# Binder design against a phosphatase-domain protein: what each substitution did around Trp78

The residue to look at first is Trp78. It sits in a loop of the target beside Tyr77 and Asn79, and gives a binder a broad aromatic surface. A second tryptophan, Trp51, lies in another loop between Arg50 and Gly52. Around them are several positive charges (Arg50, Lys53, Lys54, Arg111, Arg144), so the site combines greasy surface with basic patches.

The target is a tyrosine-specific protein phosphatase domain-containing protein from Candidatus Melainabacteria bacterium. Cys105 and Arg111 belong to the signature loop of this enzyme family.

Target sequence: MEILAVQSNDRVPIRNFSQVEPYLFRGGQPVKEGFFALNEMGVRTVISLRWGKKVIAAEKAAVEDLGMKFISIPLNYWNLPKQETVDMFLALIDDEANHPIYVHCFHGSDRTGILLAIFRMFRQGWSFSQSYDEMRKFGFHRFRLQNFKWWLRKFSRAHGFH

The binder is a 66-residue miniprotein. Its helix 1 runs past Tyr77 and Trp51, helix 2 lies along Trp51 to Lys54, and helix 3 covers Trp78 and reaches toward Arg144.

Starting binder: MTIKEVLLVVIEEAGEDNLEDILEQVKKEPDAVVKFFQSQGVPINSVDEIIEVLEAFIEEKKKKNQ

A model of the two together, with the target as the first chain:
Amino acid sequence: MEILAVQSNDRVPIRNFSQVEPYLFRGGQPVKEGFFALNEMGVRTVISLRWGKKVIAAEKAAVEDLGMKFISIPLNYWNLPKQETVDMFLALIDDEANHPIYVHCFHGSDRTGILLAIFRMFRQGWSFSQSYDEMRKFGFHRFRLQNFKWWLRKFSRAHGFH
Amino acid sequence: MTIKEVLLVVIEEAGEDNLEDILEQVKKEPDAVVKFFQSQGVPINSVDEIIEVLEAFIEEKKKKNQ
């Protein structure tokens, strides 16, 4: 019997999975096998950007059953992020007690892309252009919901990023 | 884009396991949802048709899972 060893982050069974930093991972919605893999990697905190009471409750149970921390920052398509949401997200990443962190939405593209672009600009000094290019690399623009792009451009410009 | 086309994109991004939660949120925040659909080029003034389409999707899913 041959058992494939779980490798760090390049064979994780999660859609659109990637390492952002040694302490920060991104991707799509894990299924049970994906949560197990995150736990085996030593992930301590799962941040879900998904919304809906039923979806959030089911994921909270799955994450906490494995001993990981679950944090919900729900982002839907008709309520753009507020400054308070941005501040909370960045503070969660800053807190080393949460590390390592996995952040996700359903595909790991739009909502995950927006908040990680904010992380890149506000914590790592990336330009808007660099951050937007990374968003596109992970599938931003897969459909015609462009209100997040326009919001991010306005928000980043208001905070001095170009 | 039509109401149905925009909804299918939202469902695809949210996940089909989110259908009933989407319906709940549409009922809870009708003005925000109308503004969103208008921003996508769908000139509606209420969520009534959106709710009808979502309810049809939920019923279709239930029949497949019987």
């Amino acid at each position: 019997m041959e058992i494939l060893a779980v490798q760090s982050n390049d064979r994780v069974p999660i859609r659109n999975f990637s390492q952002v930093e040694p302490y920060l991972f991104r991707g799509g919605q894990p299924v049970k096998e994906g949560f197990f893999a995150l736990n085996e990697m030593g992930v301590r905190t799962v941040i879900s950007l998904r919304w809906g009471k039923k979806v959030i409750a089911a994921e909270k149970a799955a994450v906490e059953d494995l001993g990981m921390k679950f944090i919900s920052i729900p982002l839907n398509y008709w309520n753009l992020p507020k400054q308070e949401t941005v501040d909370m997200f960045l503070a969660l990443i800053d807190d080393e007690a949460n590390h390592p962190i996995y952040v996700h939405c359903f595909h790991g593209s739009d909502r995950t892309g927006i908040l990680l672009a904010i992380f890149r600009m506000f914590r790592q000094g990336w330009s808007f252009s660099q951050s937007y290019d990374e968003m596109r690399k992970f599938g931003f623009h897969r459909f015609r919901l462009q209100n997040f792009k326009w919001w991010l451009r306005k928000f980043s410009r208001a905070h001095g990023f170009h | 884009m039509t109401i149905k086309e925009v909804l299918l994109v939202v469902i695809e991004e949210a996940g089909e396991d989110n259908l009933e939660d989407i319906l709940e949120q549409v009922k809870k925040e009708p003005d925000a949802v109308v503004k969103f659909f208008q921003s996508q080029g769908v000139p509606i003034n209420s969520v009534d048709e959106i709710i009808e389409v979502l309810e049809a999707f939920i019923e279709e899913k239930k029949k497949k899972n019987q």

Both the structures and the effects on binding described here were computed, and none of it has been tested in the lab. Each step below was compared with the best design so far, which at first is the starting binder.

## 1. Val10Ala/Glu13Leu/Gln25Trp

Two of these substitutions were in helix 1 and one in helix 2. Val10 lay against the target's Tyr77. Glu13 hydrogen-bonded to Tyr77 and touched His107, but sat near Asp110, which is also negative. Gln25 rested on Trp51.

The modelled interaction got weaker, so the starting binder was kept. Ala10 lost its contact with the target. Leu13 still touched Tyr77 and added His141, while Trp25 spanned both Trp51 and Trp78. Asn18 lost its hydrogen bond to the backbone of Trp51. Alanine is probably too short to replace valine's contact, but the three effects can't be separated.

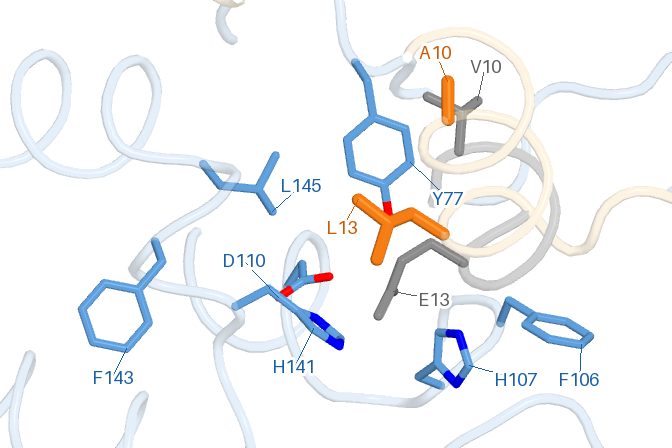
Binder substitutions Val10Ala and Glu13Leu near target residues Tyr77, His107 and His141, with old side chains in gray, new ones in orange and the target in blue. Each close-up shows one of several predicted models, with close polar atoms joined by dashes; the text follows the consensus of the predictions, so the two can differ.

## 2. Val9Met

Val9, near the start of helix 1, touched the target's Phe143. This substitution swapped it for a longer, flexible nonpolar side chain.

Predicted affinity was essentially unchanged, and Val9 stayed. Met9 touched Arg144 instead of Phe143. One modest nonpolar contact seems to have been traded for another, which would fit the flat result.

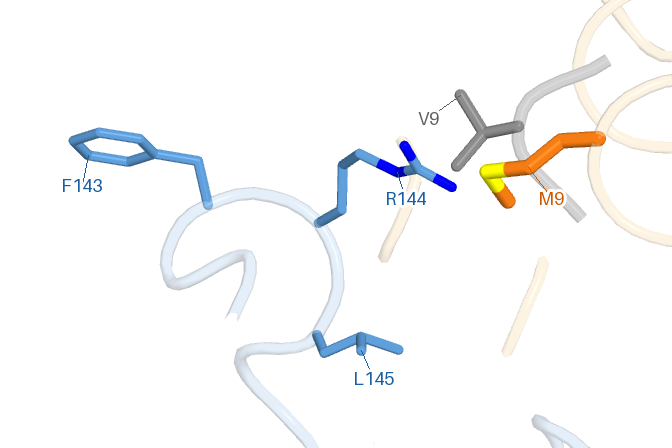
Binder substitution Val9Met near target residues Phe143, Arg144 and Leu145.

## 3. Val10Ile

Val10 was tried again, this time alone and with a slightly larger side chain. It started from the same contact with the target's Tyr77.

The calculation showed no real preference, so valine was retained. Ile10 kept the contact with Tyr77. The two side chains are alike in character, and the extra carbon apparently found nothing new to do.

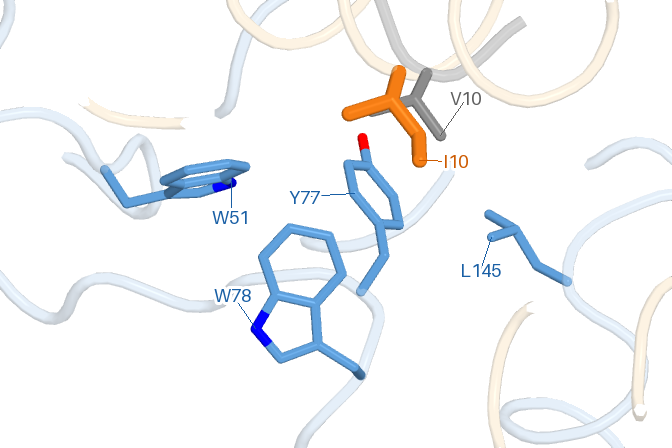
Binder substitution Val10Ile near target residues Trp51, Tyr77 and Trp78.

## 4. Glu13Tyr/Ala14Glu/Glu29Asp

Glu13 had its hydrogen bond to the target's Tyr77. Next to it, Ala14 touched Trp51 and made a backbone hydrogen bond to Arg50. Glu29, in the loop between helices 2 and 3, hydrogen-bonded to Asn79.

The triple variant was expected to bind about as well as the best design so far, and it was not carried forward. Tyr13 lay against Tyr77, His141 and Leu145. Glu14 gained a salt bridge with Arg111 and a hydrogen bond to Trp51. Asp29, one carbon shorter, kept only a marginal contact with Asn79. Gains at 14 may have offset the loss at 29, though nothing here isolates either.

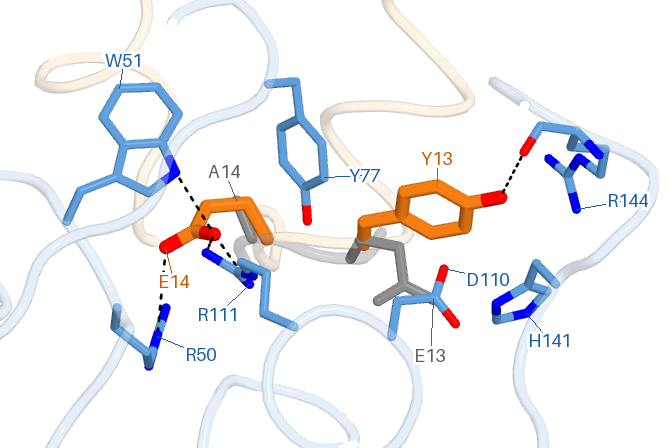
Binder substitutions Glu13Tyr and Ala14Glu near target residues Trp51, Tyr77, Arg111 and His141.

## 5. Asp21Gln

Asp21 is in helix 2, facing the Gly52 to Lys54 stretch of the target. Its side chain hydrogen-bonded to the backbone of Lys53 and Lys54. Glutamine is longer and carries no charge.

This single substitution was favored by the calculation, and Gln21 became part of the best design so far. Its side chain hydrogen-bonded to the backbone of Trp51 and Lys53 and lay against Gly52 and Lys53. In helix 1, Val9 now reached Tyr77, Val10 reached Trp51 and Glu12 reached Phe106, while Asn18 lost its bond to the backbone of Trp51. The likely reason is that a longer polar side chain suits this exposed backbone, even without a negative charge beside the lysines.

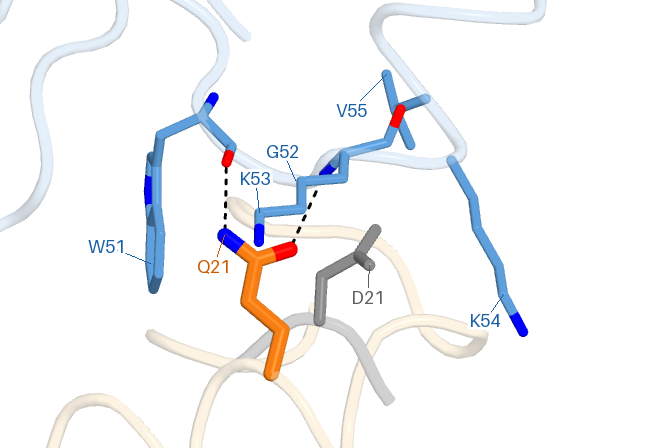
Binder substitution Asp21Gln near target residues Trp51, Gly52, Lys53 and Lys54.

## 6. Glu12Asp/Glu13Asp/Gln40Asn

All three substitutions shortened a side chain by one carbon and kept its chemistry. Glu12 touched the target's Phe106. Glu13 now had a salt bridge with Arg50 and contacts with Trp51, Tyr77 and Phe106. Gln40, in helix 3, lay on Arg144 and hydrogen-bonded to its backbone.

Predicted affinity was much lower, and the design from step 5 was kept. Asp12 turned to His107, and Asp13 formed a salt bridge with Arg111 instead of Arg50. Asn40 was left with only weak, scattered contacts, and Val10 lost Trp51 and Trp78. Lost reach is a plausible cause, but the blame can't be assigned to one position.

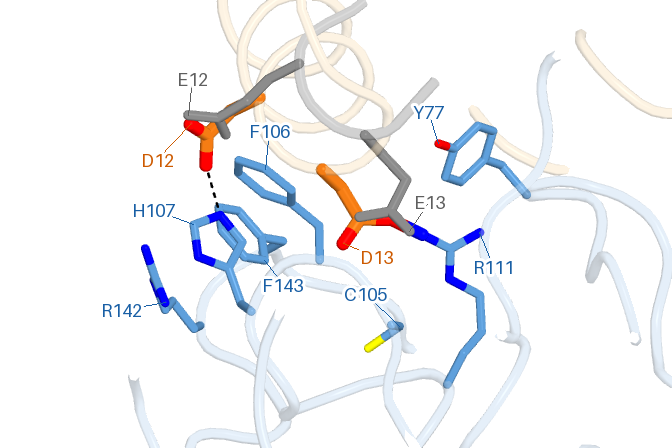
Binder substitutions Glu12Asp and Glu13Asp near target residues Tyr77, Phe106, His107 and Arg111.

## 7. Phe36Val

Phe36, in helix 3, lay across both Tyr77 and Trp78 of the target. Valine is also nonpolar, but smaller and not aromatic.

The variant was expected to be a far weaker binder, so Phe36 remained. Val36 kept Trp78 but lost Tyr77. Val9 and Val10 also lost their contacts with Tyr77 and Trp51. The simplest inference is that valine is too small to cover both aromatic residues.

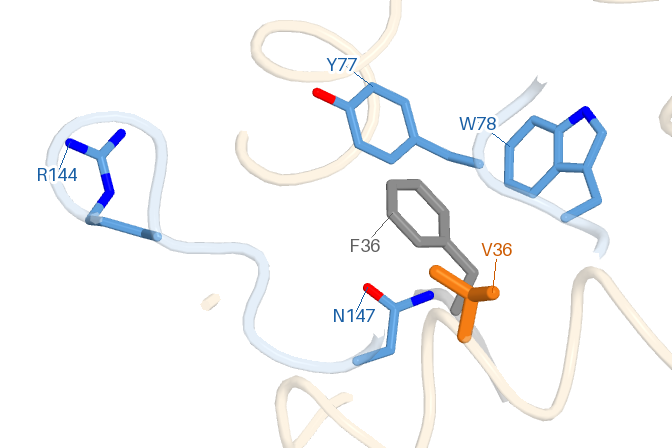
Binder substitution Phe36Val near target residues Tyr77 and Trp78.

## 8. Ala14His

Ala14 sits in helix 1 against the target's Trp51. Histidine brings a much larger, polar ring to the same spot.

The calculation strongly disfavored it, and alanine was kept. His14 touched Trp51 and Tyr77 and made a backbone hydrogen bond to Arg50. Yet Val10 lost Trp51, Glu13 lost its salt bridge with Arg50, and Asp17 lost its backbone hydrogen bond to Lys54. The added bulk probably disturbed the fit of its neighbors, at a cost greater than its own new contacts.

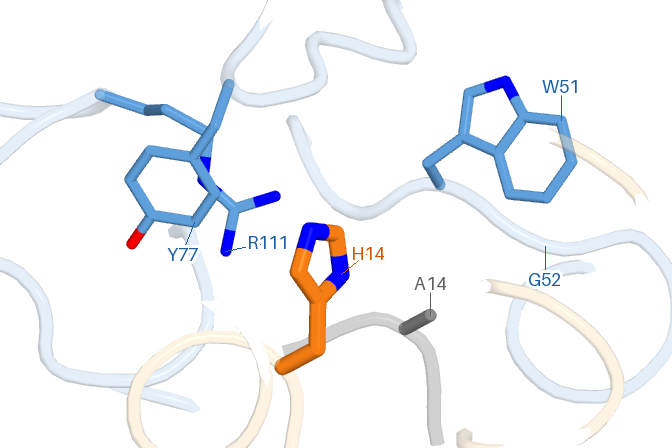
Binder substitution Ala14His near target residues Trp51, Gly52 and Tyr77.

## 9. Val9Trp/Val33Leu

Val9 touched the target's Tyr77 and Arg144, and Val33, in helix 3, lay on Trp78. Both substitutions enlarged a nonpolar side chain.

The pair was expected to hurt binding, and neither change was carried forward. Trp9 kept both partners and added Leu145, while Leu33 still covered Trp78. However, Val10 lost Tyr77, Glu13 lost its salt bridge with Arg50, and Glu29 lost a hydrogen bond to Trp78. Larger side chains may have shifted the binder slightly, though which one mattered is unknown.

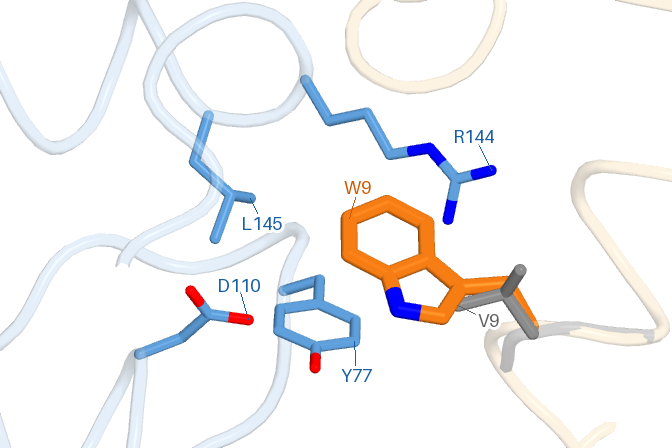
Binder substitution Val9Trp near target residues Tyr77, Arg144 and Leu145.

## 10. Gln21Leu/Val33Phe/Gln40Leu

Gln21 hydrogen-bonded to the backbone of the target's Trp51 and Lys53, and Gln40 to that of Arg144. Val33 lay on Trp78. This step made two polar positions greasy and put an aromatic ring at a third.

The modelled interaction became weaker, and the best design so far was unchanged. Leu21 had only slight contact with Trp51 and Gly52, Leu40 moved to Asn147, and Phe33 stayed on Trp78. Leucine's side chain cannot hydrogen-bond, so losing those bonds at 21 and 40 is a reasonable explanation, with the share of each unresolved.

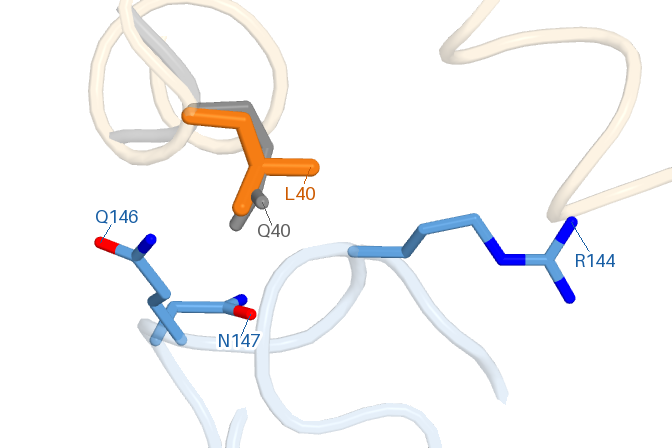
Binder substitution Gln40Leu near target residues Arg144, Gln146 and Asn147, with the old binder laid onto the new pose.

## 11. Val9Met/Gln25Leu/Ala32Leu

Val9 touched the target's Tyr77 and Arg144, Gln25 lay on Trp51, and Ala32, in helix 3, lay on Trp78. Each received a larger or greasier side chain.

Together they were predicted to bind far less well, so all three originals stayed. Met9 and Leu32 kept their partners, and Leu25 even added Trp78. The one recorded loss was the salt bridge between Glu13 and Arg50. That seems too little to explain so large a drop; the contacts leave it open.

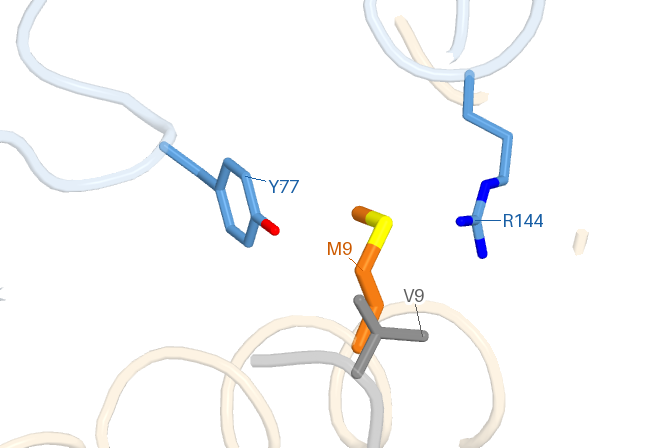
Binder substitution Val9Met near target residues Tyr77 and Arg144.

## 12. Ala14Gly/Glu29Asp/Gln40Glu

Ala14 lay on the target's Trp51. Glu29 hydrogen-bonded to Trp78 and Asn79. Gln40 touched Arg144 and hydrogen-bonded to its backbone.

The calculation came out heavily against the combination, which was dropped. Gly14 had only faint contact with the Trp51 region, Asp29 kept Asn79 but lost Trp78, and Glu40 shifted to Phe143. Gln21 also lost its bond to the backbone of Trp51. Glycine has no side chain to cover Trp51 and tends to loosen helices, which may have contributed.

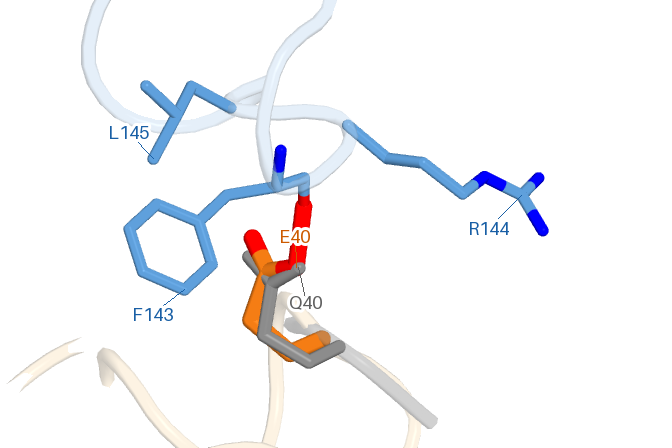
Binder substitution Gln40Glu near target residues Phe143, Arg144 and Leu145.

## 13. Val9Ser/Gln40His

Val9 again started on the target's Tyr77 and Arg144, and Gln40 on Arg144. Serine is small and polar; histidine is a polar ring.

A much weaker interaction was modelled, and the design from step 5 still stood. Ser9 lost Tyr77. His40 hydrogen-bonded to the backbone of Gln146 instead of Arg144. Val10 lost Trp51 and Glu12 lost Phe106. Serine offers little nonpolar surface to Tyr77, a likely part of the problem, but His40 may matter as much.

## 14. Glu13Asp/Asn18Ser/Glu29Asn

Glu13 had its salt bridge with the target's Arg50 and contacts with Trp51, Tyr77 and Phe106. Asn18, at the start of helix 2, hydrogen-bonded to the backbone of Lys53 and Lys54. Glu29 hydrogen-bonded to Trp78 and Asn79.

The triple variant was expected to be a stronger binder, and all three substitutions were carried forward. Asp13 hydrogen-bonded to Trp51 and Tyr77 and formed a salt bridge with Arg111. Ser18 retained only a slight contact with Gly52, Asn29 kept Asn79, and Gln25 gained a hydrogen bond to Asn76. The new bonds of Asp13 may explain the gain, but it also paired with Arg111 in the losing mix of step 6, so its benefit depends on context or on its companions.

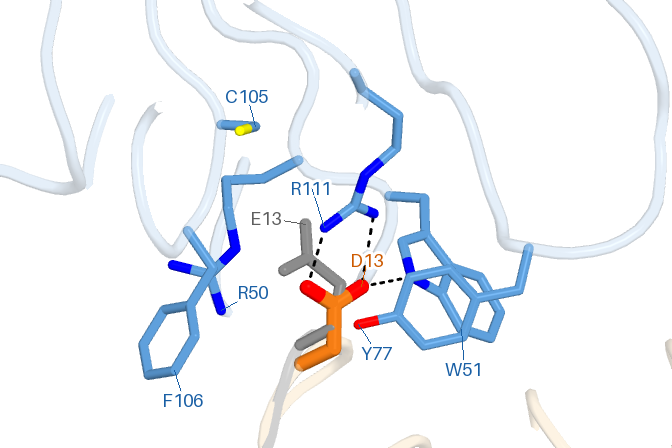
Binder substitution Glu13Asp near target residues Arg50, Trp51, Tyr77 and Arg111.

## 15. Leu19Ala/Phe36Trp

Leu19, in helix 2, did not touch the target. Phe36 lay on the target's Tyr77 and Trp78, and tryptophan offers a larger aromatic surface there.

Predicted affinity was higher, and the pair joined the best design so far. Trp36 kept both aromatic partners and its side chain hydrogen-bonded to the backbone of Arg144. Ala19 still made no contact. Asp17 gained a salt bridge with Lys54, while Asn29 lost its bond to Asn79. Trp36 is the more obvious source of the gain, since it is both larger and able to hydrogen-bond, but Leu19Ala was never tested separately.

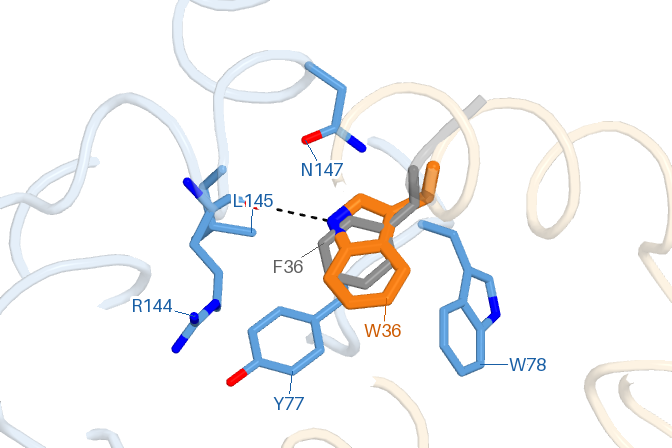
Binder substitution Phe36Trp near target residues Tyr77, Trp78 and Arg144.

## 16. Ala14Val/Gln25Asp/Ser46Asn

Ala14 lay on the target's Trp51. Gln25 touched Trp51 and hydrogen-bonded to Asn76. Ser46, in a loop, was clear of the target.

The combination was expected to hurt badly, and it was not adopted. Val14 moved to Tyr77 and Arg111, Asp25 hydrogen-bonded to Trp78, and Asn46 still touched nothing. Val10 lost both Trp51 and Trp78, and Asp13 came near the like-charged Asp110. Crowding at 14 is one possible cause, but this step cannot isolate it.

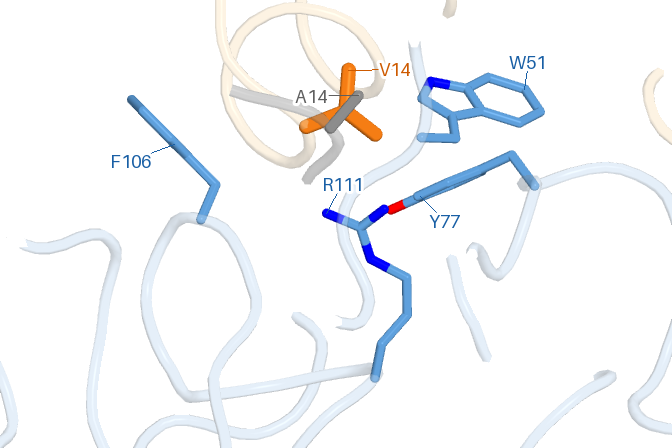
Binder substitution Ala14Val near target residues Trp51, Tyr77 and Arg111, with the old binder laid onto the new pose.

## 17. Val10Ile/Ala14Val

Val10 now touched the target's Trp51, Tyr77 and Trp78, and Ala14 lay on Trp51. Both substitutions added nonpolar bulk to helix 1.

The pair was disfavored by the calculation, so Val10 and Ala14 stayed. Ile10 lost Trp78, while Val14 kept Trp51 and added Gly52. Asp13 gained a salt bridge with Arg50, but Val9 lost Arg144 and Gln25 lost its bond to Asn76. The extra bulk may have spoiled a close fit.

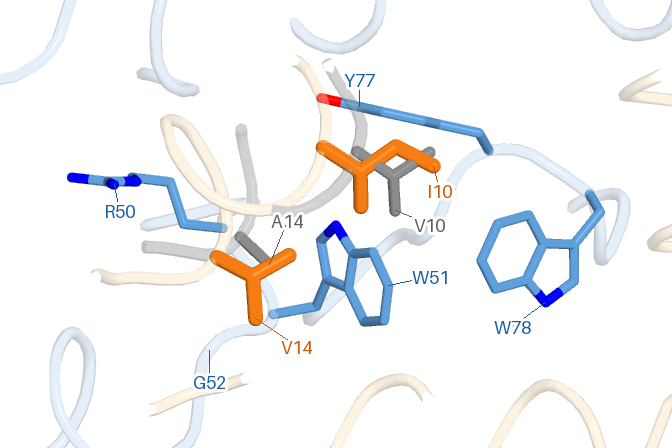
Binder substitutions Val10Ile and Ala14Val near target residues Trp51, Gly52, Tyr77 and Trp78.

## 18. Ala14Val

This step tested the valine at 14 by itself, again replacing an alanine that lay on the target's Trp51.

It was predicted to be a weaker binder, and alanine held its place. Val14 touched Trp51 and Gly52, and Asp13 gained a salt bridge with Arg50. Against that, Val10 lost Trp78, Ile22 lost Trp51, and Asp17 lost its salt bridge with Lys54. Even two extra carbons seem to be more than this position accommodates well.

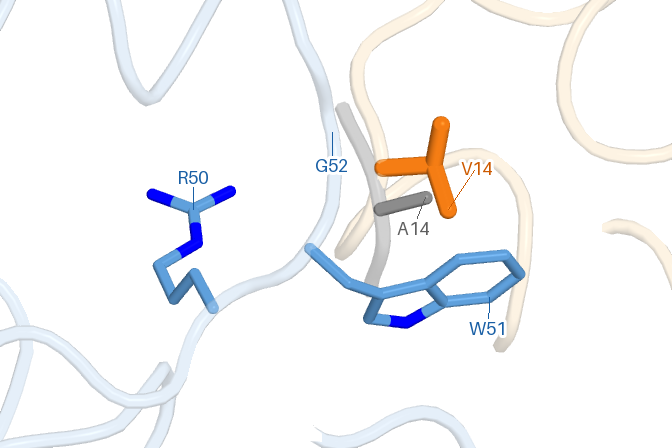
Binder substitution Ala14Val near target residues Arg50, Trp51 and Gly52.

## 19. Glu12Asp/Gln21Leu/Ile22Trp

Glu12 touched the target's Phe106. Gln21 hydrogen-bonded to the backbone of Trp51 and Lys53, and Ile22, beside it in helix 2, lay on Trp51.

Predicted affinity fell sharply, and the design from step 15 was kept. The modelling did not settle on a dependable placement for this variant, so its new contacts can't be described. Losing the hydrogen-bonding side chain at 21 could be part of the reason, but the three changes came together.

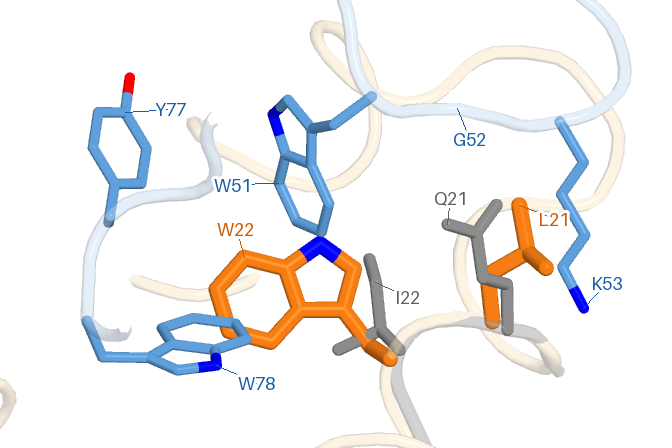
Binder substitutions Gln21Leu and Ile22Trp near target residues Trp51, Gly52 and Lys53, with the variant laid onto the earlier design's pose.

## The overall best

The overall best was the design from step 15, predicted to bind far better than the starting binder. It carries Glu13Asp, Asn18Ser, Leu19Ala, Asp21Gln, Glu29Asn and Phe36Trp.

Final binder: MTIKEVLLVVIEDAGEDSAEQILEQVKKNPDAVVKWFQSQGVPINSVDEIIEVLEAFIEEKKKKNQ

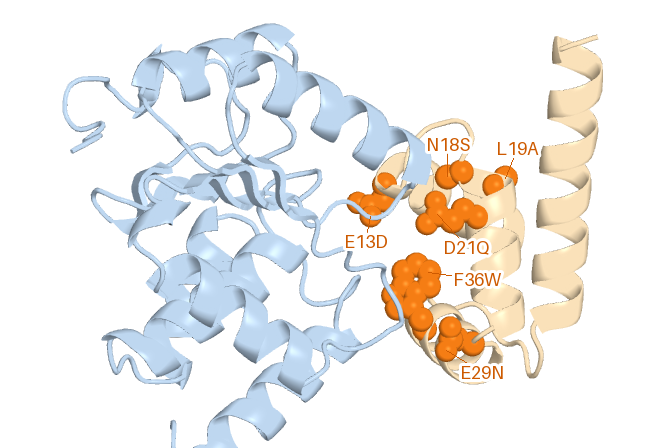
The whole final complex, with the target in pale blue, the binder in pale orange and the side chains that differ from the start as orange spheres.

## What this target wants from a binder

The predictions favor a large aromatic side chain at position 36, over Tyr77 and Trp78. Valine alone cost a great deal there, and tryptophan came with a gain, though alongside Leu19Ala.

At position 21 they favor a long, neutral, polar side chain that can hydrogen-bond to the backbone around Trp51 and Lys53. Glutamine beat aspartate on its own, and leucine appeared only in losing combinations.

Position 14 calls for something small against Trp51. Valine and histidine each hurt when tested alone, and glycine was part of a losing set. Glutamate was neutral in a mixed variant of the starting binder, so size is not the whole story.

Position 13 suits an acid near Arg50 and Arg111, but the choice between aspartate and glutamate is unsettled. Positions 9 and 10 suit modest nonpolar side chains: Val9Met and Val10Ile were neutral alone in the starting binder, and none of the changes tried there improved the prediction.

Gln40 is best left alone for now, since asparagine, leucine, glutamate and histidine all appeared in losing combinations, though never by themselves. The same caution applies to Glu12, Ile22, Gln25, Ala32 and Val33. Above all, avoid judging a substitution by its own new contacts: several added some while neighboring residues lost theirs, and the predicted binding got worse.